Researcher: The target is a DUF1993 domain-containing protein from Paraburkholderia panacisoli.

Target sequence: MVFSLYDVSIPVMIRGLGIMSQYFEQASAFAAENNINPTVLVEARLAPDMLPLAGQVQRASDNAKGAIERLTGREMPSFPDNETTFADLQDRIKKTISLLEAVKPDEIKDSEDLHVEMRFGGVDNVLRRDTYALTFLLPSFFFHVTTMHNILRHNGLKIGKVDYIGALTRVEA

Starting minibinder: SFEDLTVPELIQELIDLVAKIEARGGSEVDEQMDAAQLAKLLRQRMEEEDYLALIEKHAKNHV

Modeller: All structures and outcomes here are computed predictions about the interface, not measurements.

Researcher: The first step is I21S, in the binder's first helix, where isoleucine has no steady target contact. Which way does predicted binding move?

Modeller: It stays about put. Serine makes no steady contact either, though binder G25 gains a backbone hydrogen bond with target D81. The starting design remains the reference.

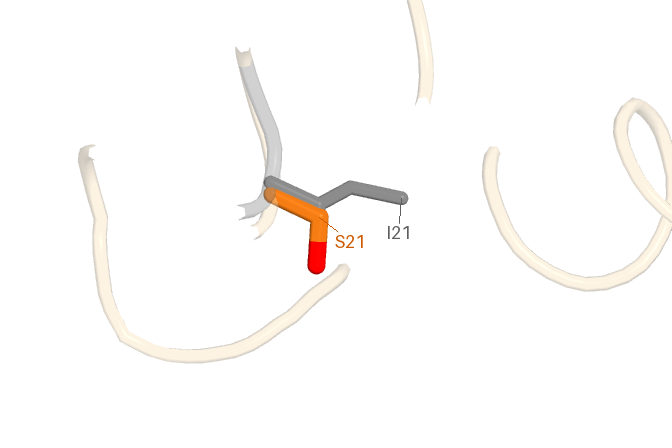
I21S, with no target residue near enough to draw; close-ups show old side chains gray, new ones orange and target residues blue. These views use one predicted model apiece and draw its polar contacts as dashes; the text counts only contacts that most of the models share.

Researcher: Binder D34, in helix 2, hydrogen-bonds to target G121's backbone, and Y51, in helix 3, packs and hydrogen-bonds with target D49. What do D34T and Y51D do to predicted affinity?

Modeller: They lower it sharply, and no reliable bound arrangement emerges. An aspartate facing D49 could repel it, but threonine may contribute too.

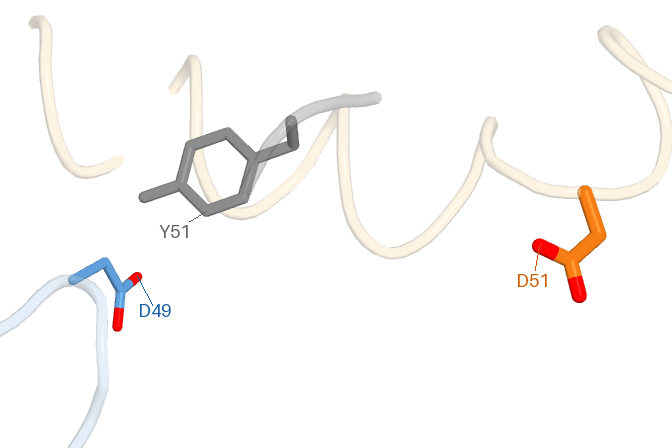
Y51D laid onto the earlier design's pose, beside target D49.

Researcher: Do D34S and E48P weaken predicted binding? Binder D34 has that backbone bond, while E48, in helix 3, has no steady contact.

Modeller: No, they strengthen it, giving a new reference. Serine keeps the bond to target G121, and proline stays off the target. A small neutral donor may suit that loop, or proline may steady the start of its helix.

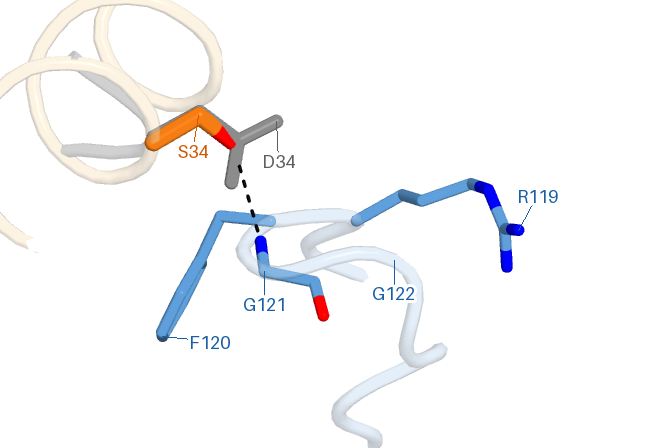
D34S beside target R119 through G122.

Researcher: Binder Q37, in helix 2, rests against target F120 and hydrogen-bonds to G121's backbone. Does Q37I strengthen the modelled hold?

Modeller: Yes, and it becomes the reference. Isoleucine gives up the hydrogen bond but still packs against F120, so a nonpolar partner for that ring seems worth more.

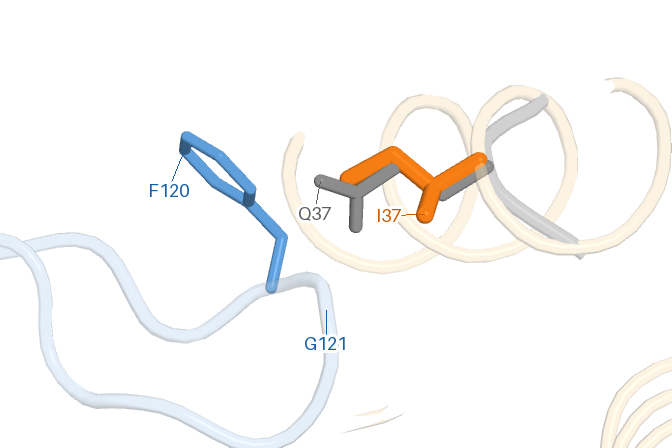
Q37I beside target F120 and G121.

Researcher: Binder V29, in helix 2, nestles against target D62, N63 and F136, and I55, in helix 3, against D49. Do V29R and I55R tighten or loosen the modelled complex?

Modeller: They loosen it greatly, leaving no trustworthy pose. Despite the nearby aspartates, long charged chains probably fit poorly in one or both places.

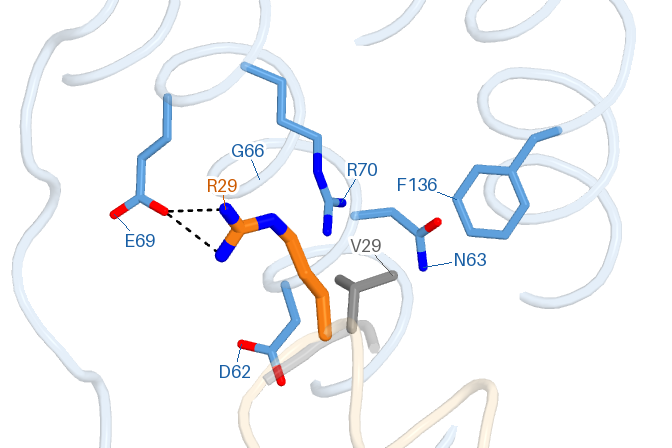
V29R among target D62, N63, R70 and F136.

Researcher: Binder D30 salt-bridges target R70, packs against M118 and R119, and bonds to R119's backbone. Binder Q32 lies against target R59 and hydrogen-bonds to D62. Do D30E and Q32N leave predicted affinity intact?

Modeller: Yes, roughly, and the reference stands. Glutamate reproduces the aspartate's contacts. Asparagine keeps R59 but loses the D62 bond, perhaps offset by a new one from binder S27 to target R59.

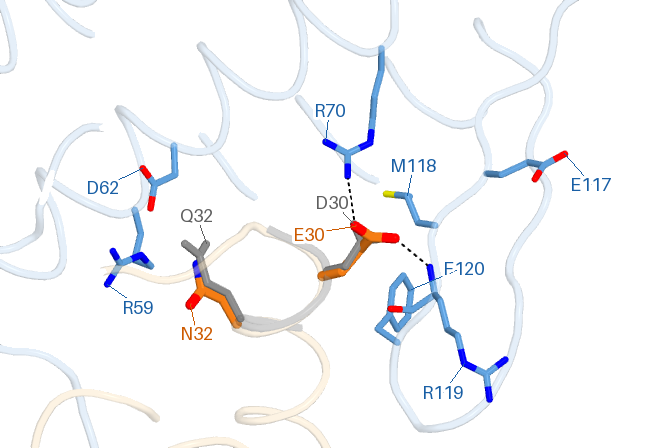
D30E and Q32N with target R59, D62, R70 and R119.

Researcher: Binder M33 lies against target F120 and F136, and S34 bonds to G121's backbone. Where do M33I and S34E send predicted binding?

Modeller: Far downward. Isoleucine keeps both rings, while glutamate packs against target R119 and F120 and bonds to the G121 and G122 backbones. Binder V29 loses target N63. The contacts hardly explain so large a drop.

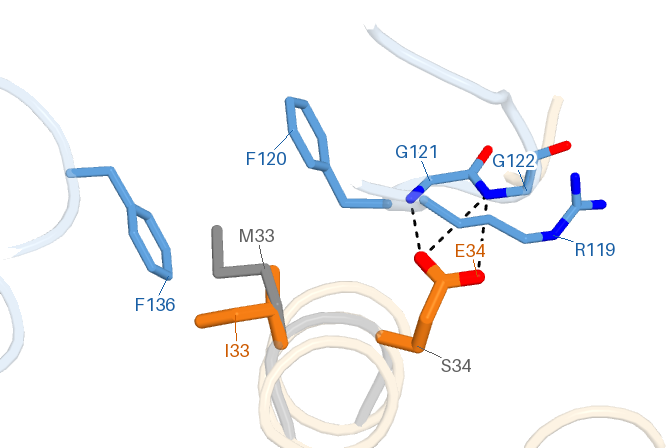
S34E and M33I near target R119 through G122 and F136.

Researcher: What do M33A and L52R do to predicted affinity? Binder M33 spans those two rings, and L52, in helix 3, grazes target P48 and D49.

Modeller: They lower it greatly. Alanine retains target F120 but loses F136, and arginine finds no steady partner. Lost aromatic packing is a plausible cause, though neither mutation is isolated.

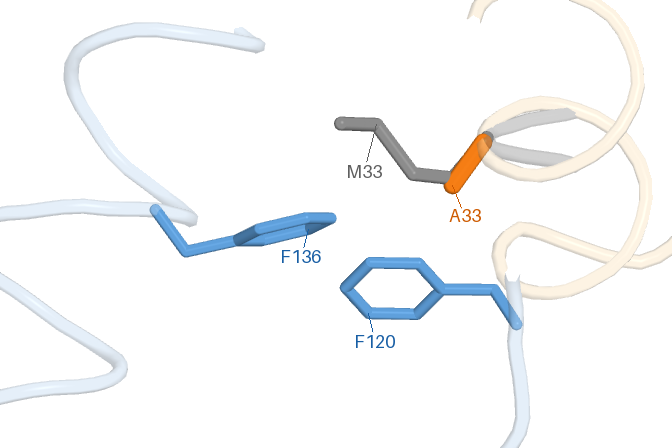
M33A with target F120 and F136.

Researcher: Binder Y51 packs and hydrogen-bonds with target D49, while the terminal V63 brushes D49 and L51. Do Y51H and V63I make a weaker binder in the model?

Modeller: Yes, much weaker. Both new residues pack against D49, and binder L52 settles onto target P48, but histidine lacks tyrosine's hydrogen bond. That may outweigh the added packing.

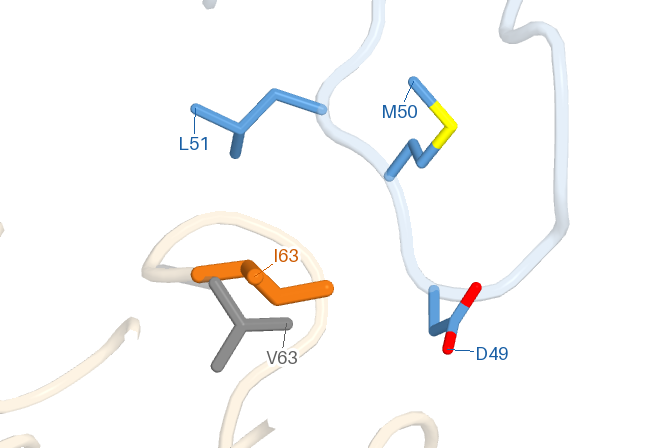
V63I beside target D49, M50 and L51.

Researcher: In the loop before helix 2, binder G26 skims target D81, and E28 sits near the likewise negative target E69. Do G26S and E28N strengthen predicted binding?

Modeller: Yes, and this pair joins the reference. Serine hydrogen-bonds to target S78, while asparagine has no steady contact. The new bond, relief of repulsion, or both could be responsible.

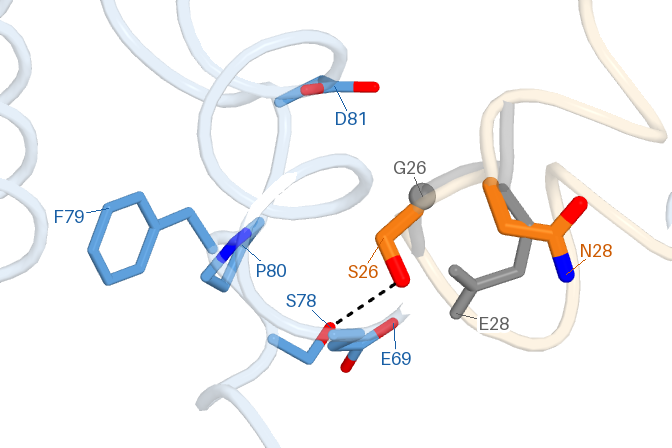
G26S and E28N with target E69 and S78 through D81.

Researcher: Binder Q32 touches target R59 and bonds to D62, and V63 now packs against target D49. Do Q32R and V63A tighten or loosen the modelled complex?

Modeller: They loosen it considerably. Arginine salt-bridges D62 but brings positive charge beside R59, and alanine scarcely reaches D49. Binder V29 trades target D62 and N63 for M118, and binder F2 loses target G122, suggesting a shifted fit.

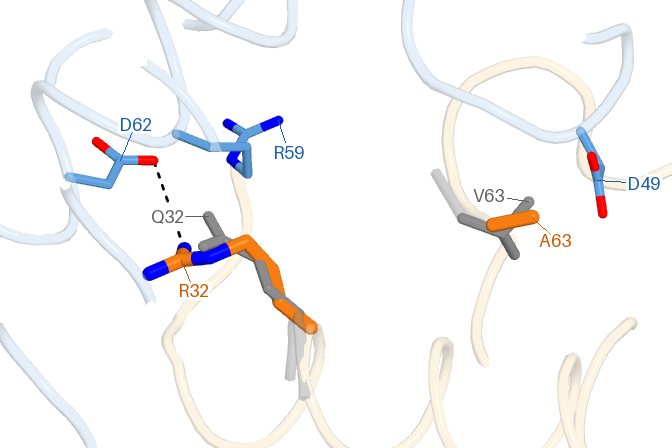
Q32R and V63A with target D49, R59 and D62.

Researcher: Do Q32K and N61Q preserve predicted affinity? Binder Q32 has those same partners, and N61, in the tail, hydrogen-bonds to target R45.

Modeller: No, it drops steeply. Lysine also bridges target D62 while crowding positive R59. Glutamine loses R45 and only brushes target L51 and R59. Binder G25 loses its bond to target D81, and V29 loses target N63. Positive charge at 32 looks unwelcome, though both examples include a second mutation.

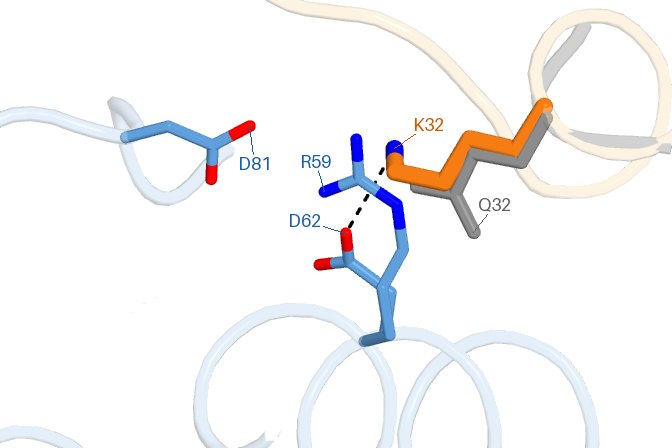
Q32K with target R59, D62 and D81.

Researcher: Binder I37 packs against target F120, and R43, also in helix 2, salt-bridges target D49. Which way do I37G and R43Q move predicted binding?

Modeller: Downward. Glycine has no steady contact, glutamine hardly meets D49, and binder S34 loses its bond to target G121. Lost packing and lost charge pairing could each contribute.

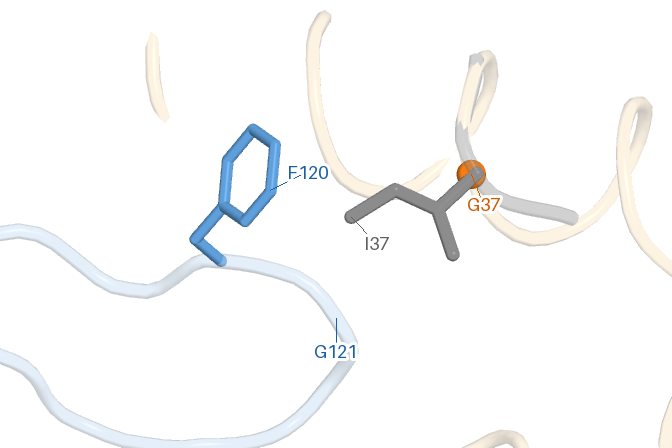
I37G beside target F120 and G121.

Researcher: Binder S26 bonds to target S78, and H62, in the tail, lightly touches target L51 and R59. What do S26N and H62Y do to predicted affinity?

Modeller: Nothing meaningful, so the reference stays. Asparagine keeps S78 and adds a bond to target F79's backbone, while tyrosine remains peripheral. Either small polar residue seems adequate at 26.

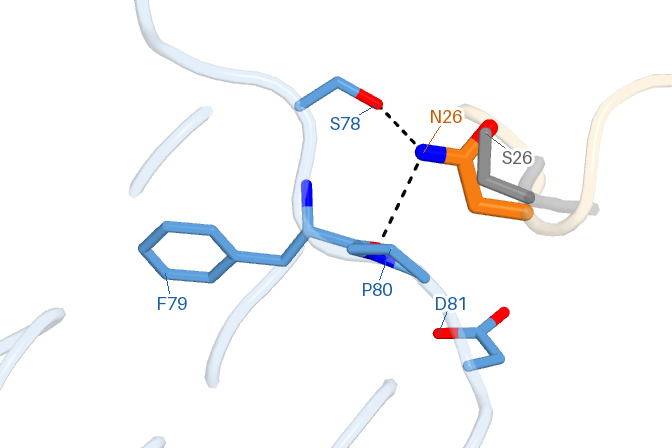
S26N beside target S78 through D81.

Researcher: Binder K40, in helix 2, has no steady target contact. Does K40A weaken predicted binding?

Modeller: No, it is essentially unchanged. Alanine has no steady contact either, so this side chain appears dispensable. The reference is retained.

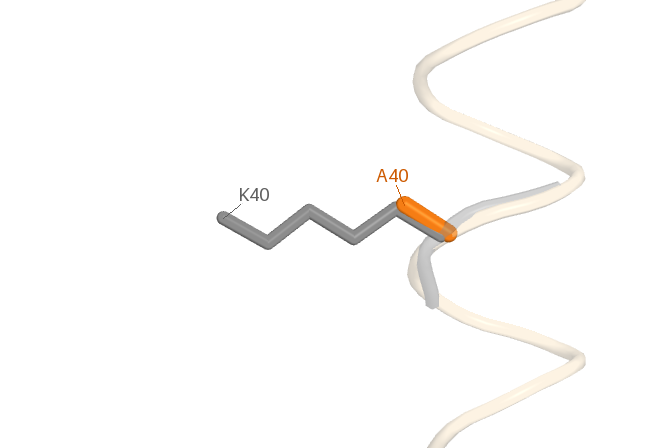
K40A, with no target residue near enough to draw.

Researcher: Binder S34 bonds to target G121's backbone. Does S34E alone strengthen the modelled hold?

Modeller: No, it weakens it, even though glutamate salt-bridges target R119, packs against F120 and bonds to the G121 and G122 backbones. Fitting a longer charged chain against this loop may cost more than those contacts repay.

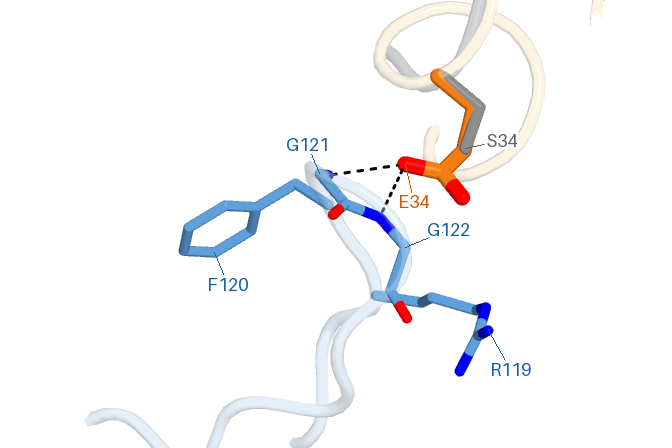
S34E beside target R119 through G122.

Researcher: Binder Y51 packs and hydrogen-bonds with target D49. Binder K60, in the tail, bonds through its backbone to target R45 and lies against it despite their like charges. Do Y51L and K60Q tighten or loosen the modelled complex?

Modeller: They loosen it greatly. Leucine only skims D49. Glutamine keeps the backbone bond, shedding both the repulsion and the packing, and binder L52 gains target P48. Every replacement of Y51 accompanies a large predicted loss, which implicates the tyrosine without isolating it.

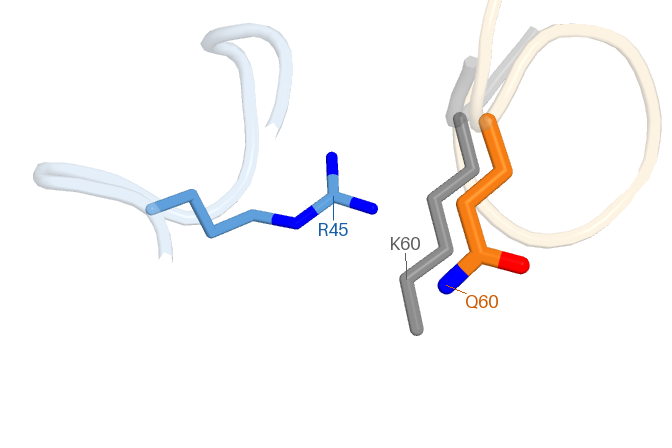
K60Q beside target R45.

Researcher: Which design is best overall?

Modeller: The reference carrying G26S, E28N, D34S, Q37I and E48P, predicted to bind far better than the start.

Final sequence: SFEDLTVPELIQELIDLVAKIEARGSSNVDEQMSAAILAKLLRQRMEPEDYLALIEKHAKNHV

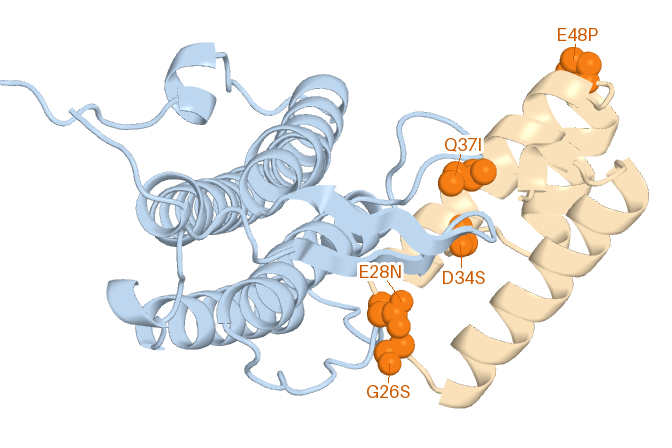
The final complex, with the target pale blue, the binder pale orange and side chains that differ from the start as orange spheres.

Researcher: What does this target want from a binder?

Modeller: The predictions favor nonpolar packing on target F120 and F136 from binder V29, M33 and I37, with an acid at binder 30 for target R70. They favor small polar residues at binder 26 and 34, for target S78 and G121, and neutral amides at binder 28 and 32. Binder F2 also holds target G121. Around target D49, they favor keeping binder R43's salt bridge, Y51's hydrogen bond and the packing of I55 and V63, with binder K60 and N61 bonding to target R45.

They disfavor glutamate at binder 34. Less certainly, because the mutations come in pairs, they argue against positive charge at binder 29, 32 or 55, shrinking 33 or 37, and replacing Y51.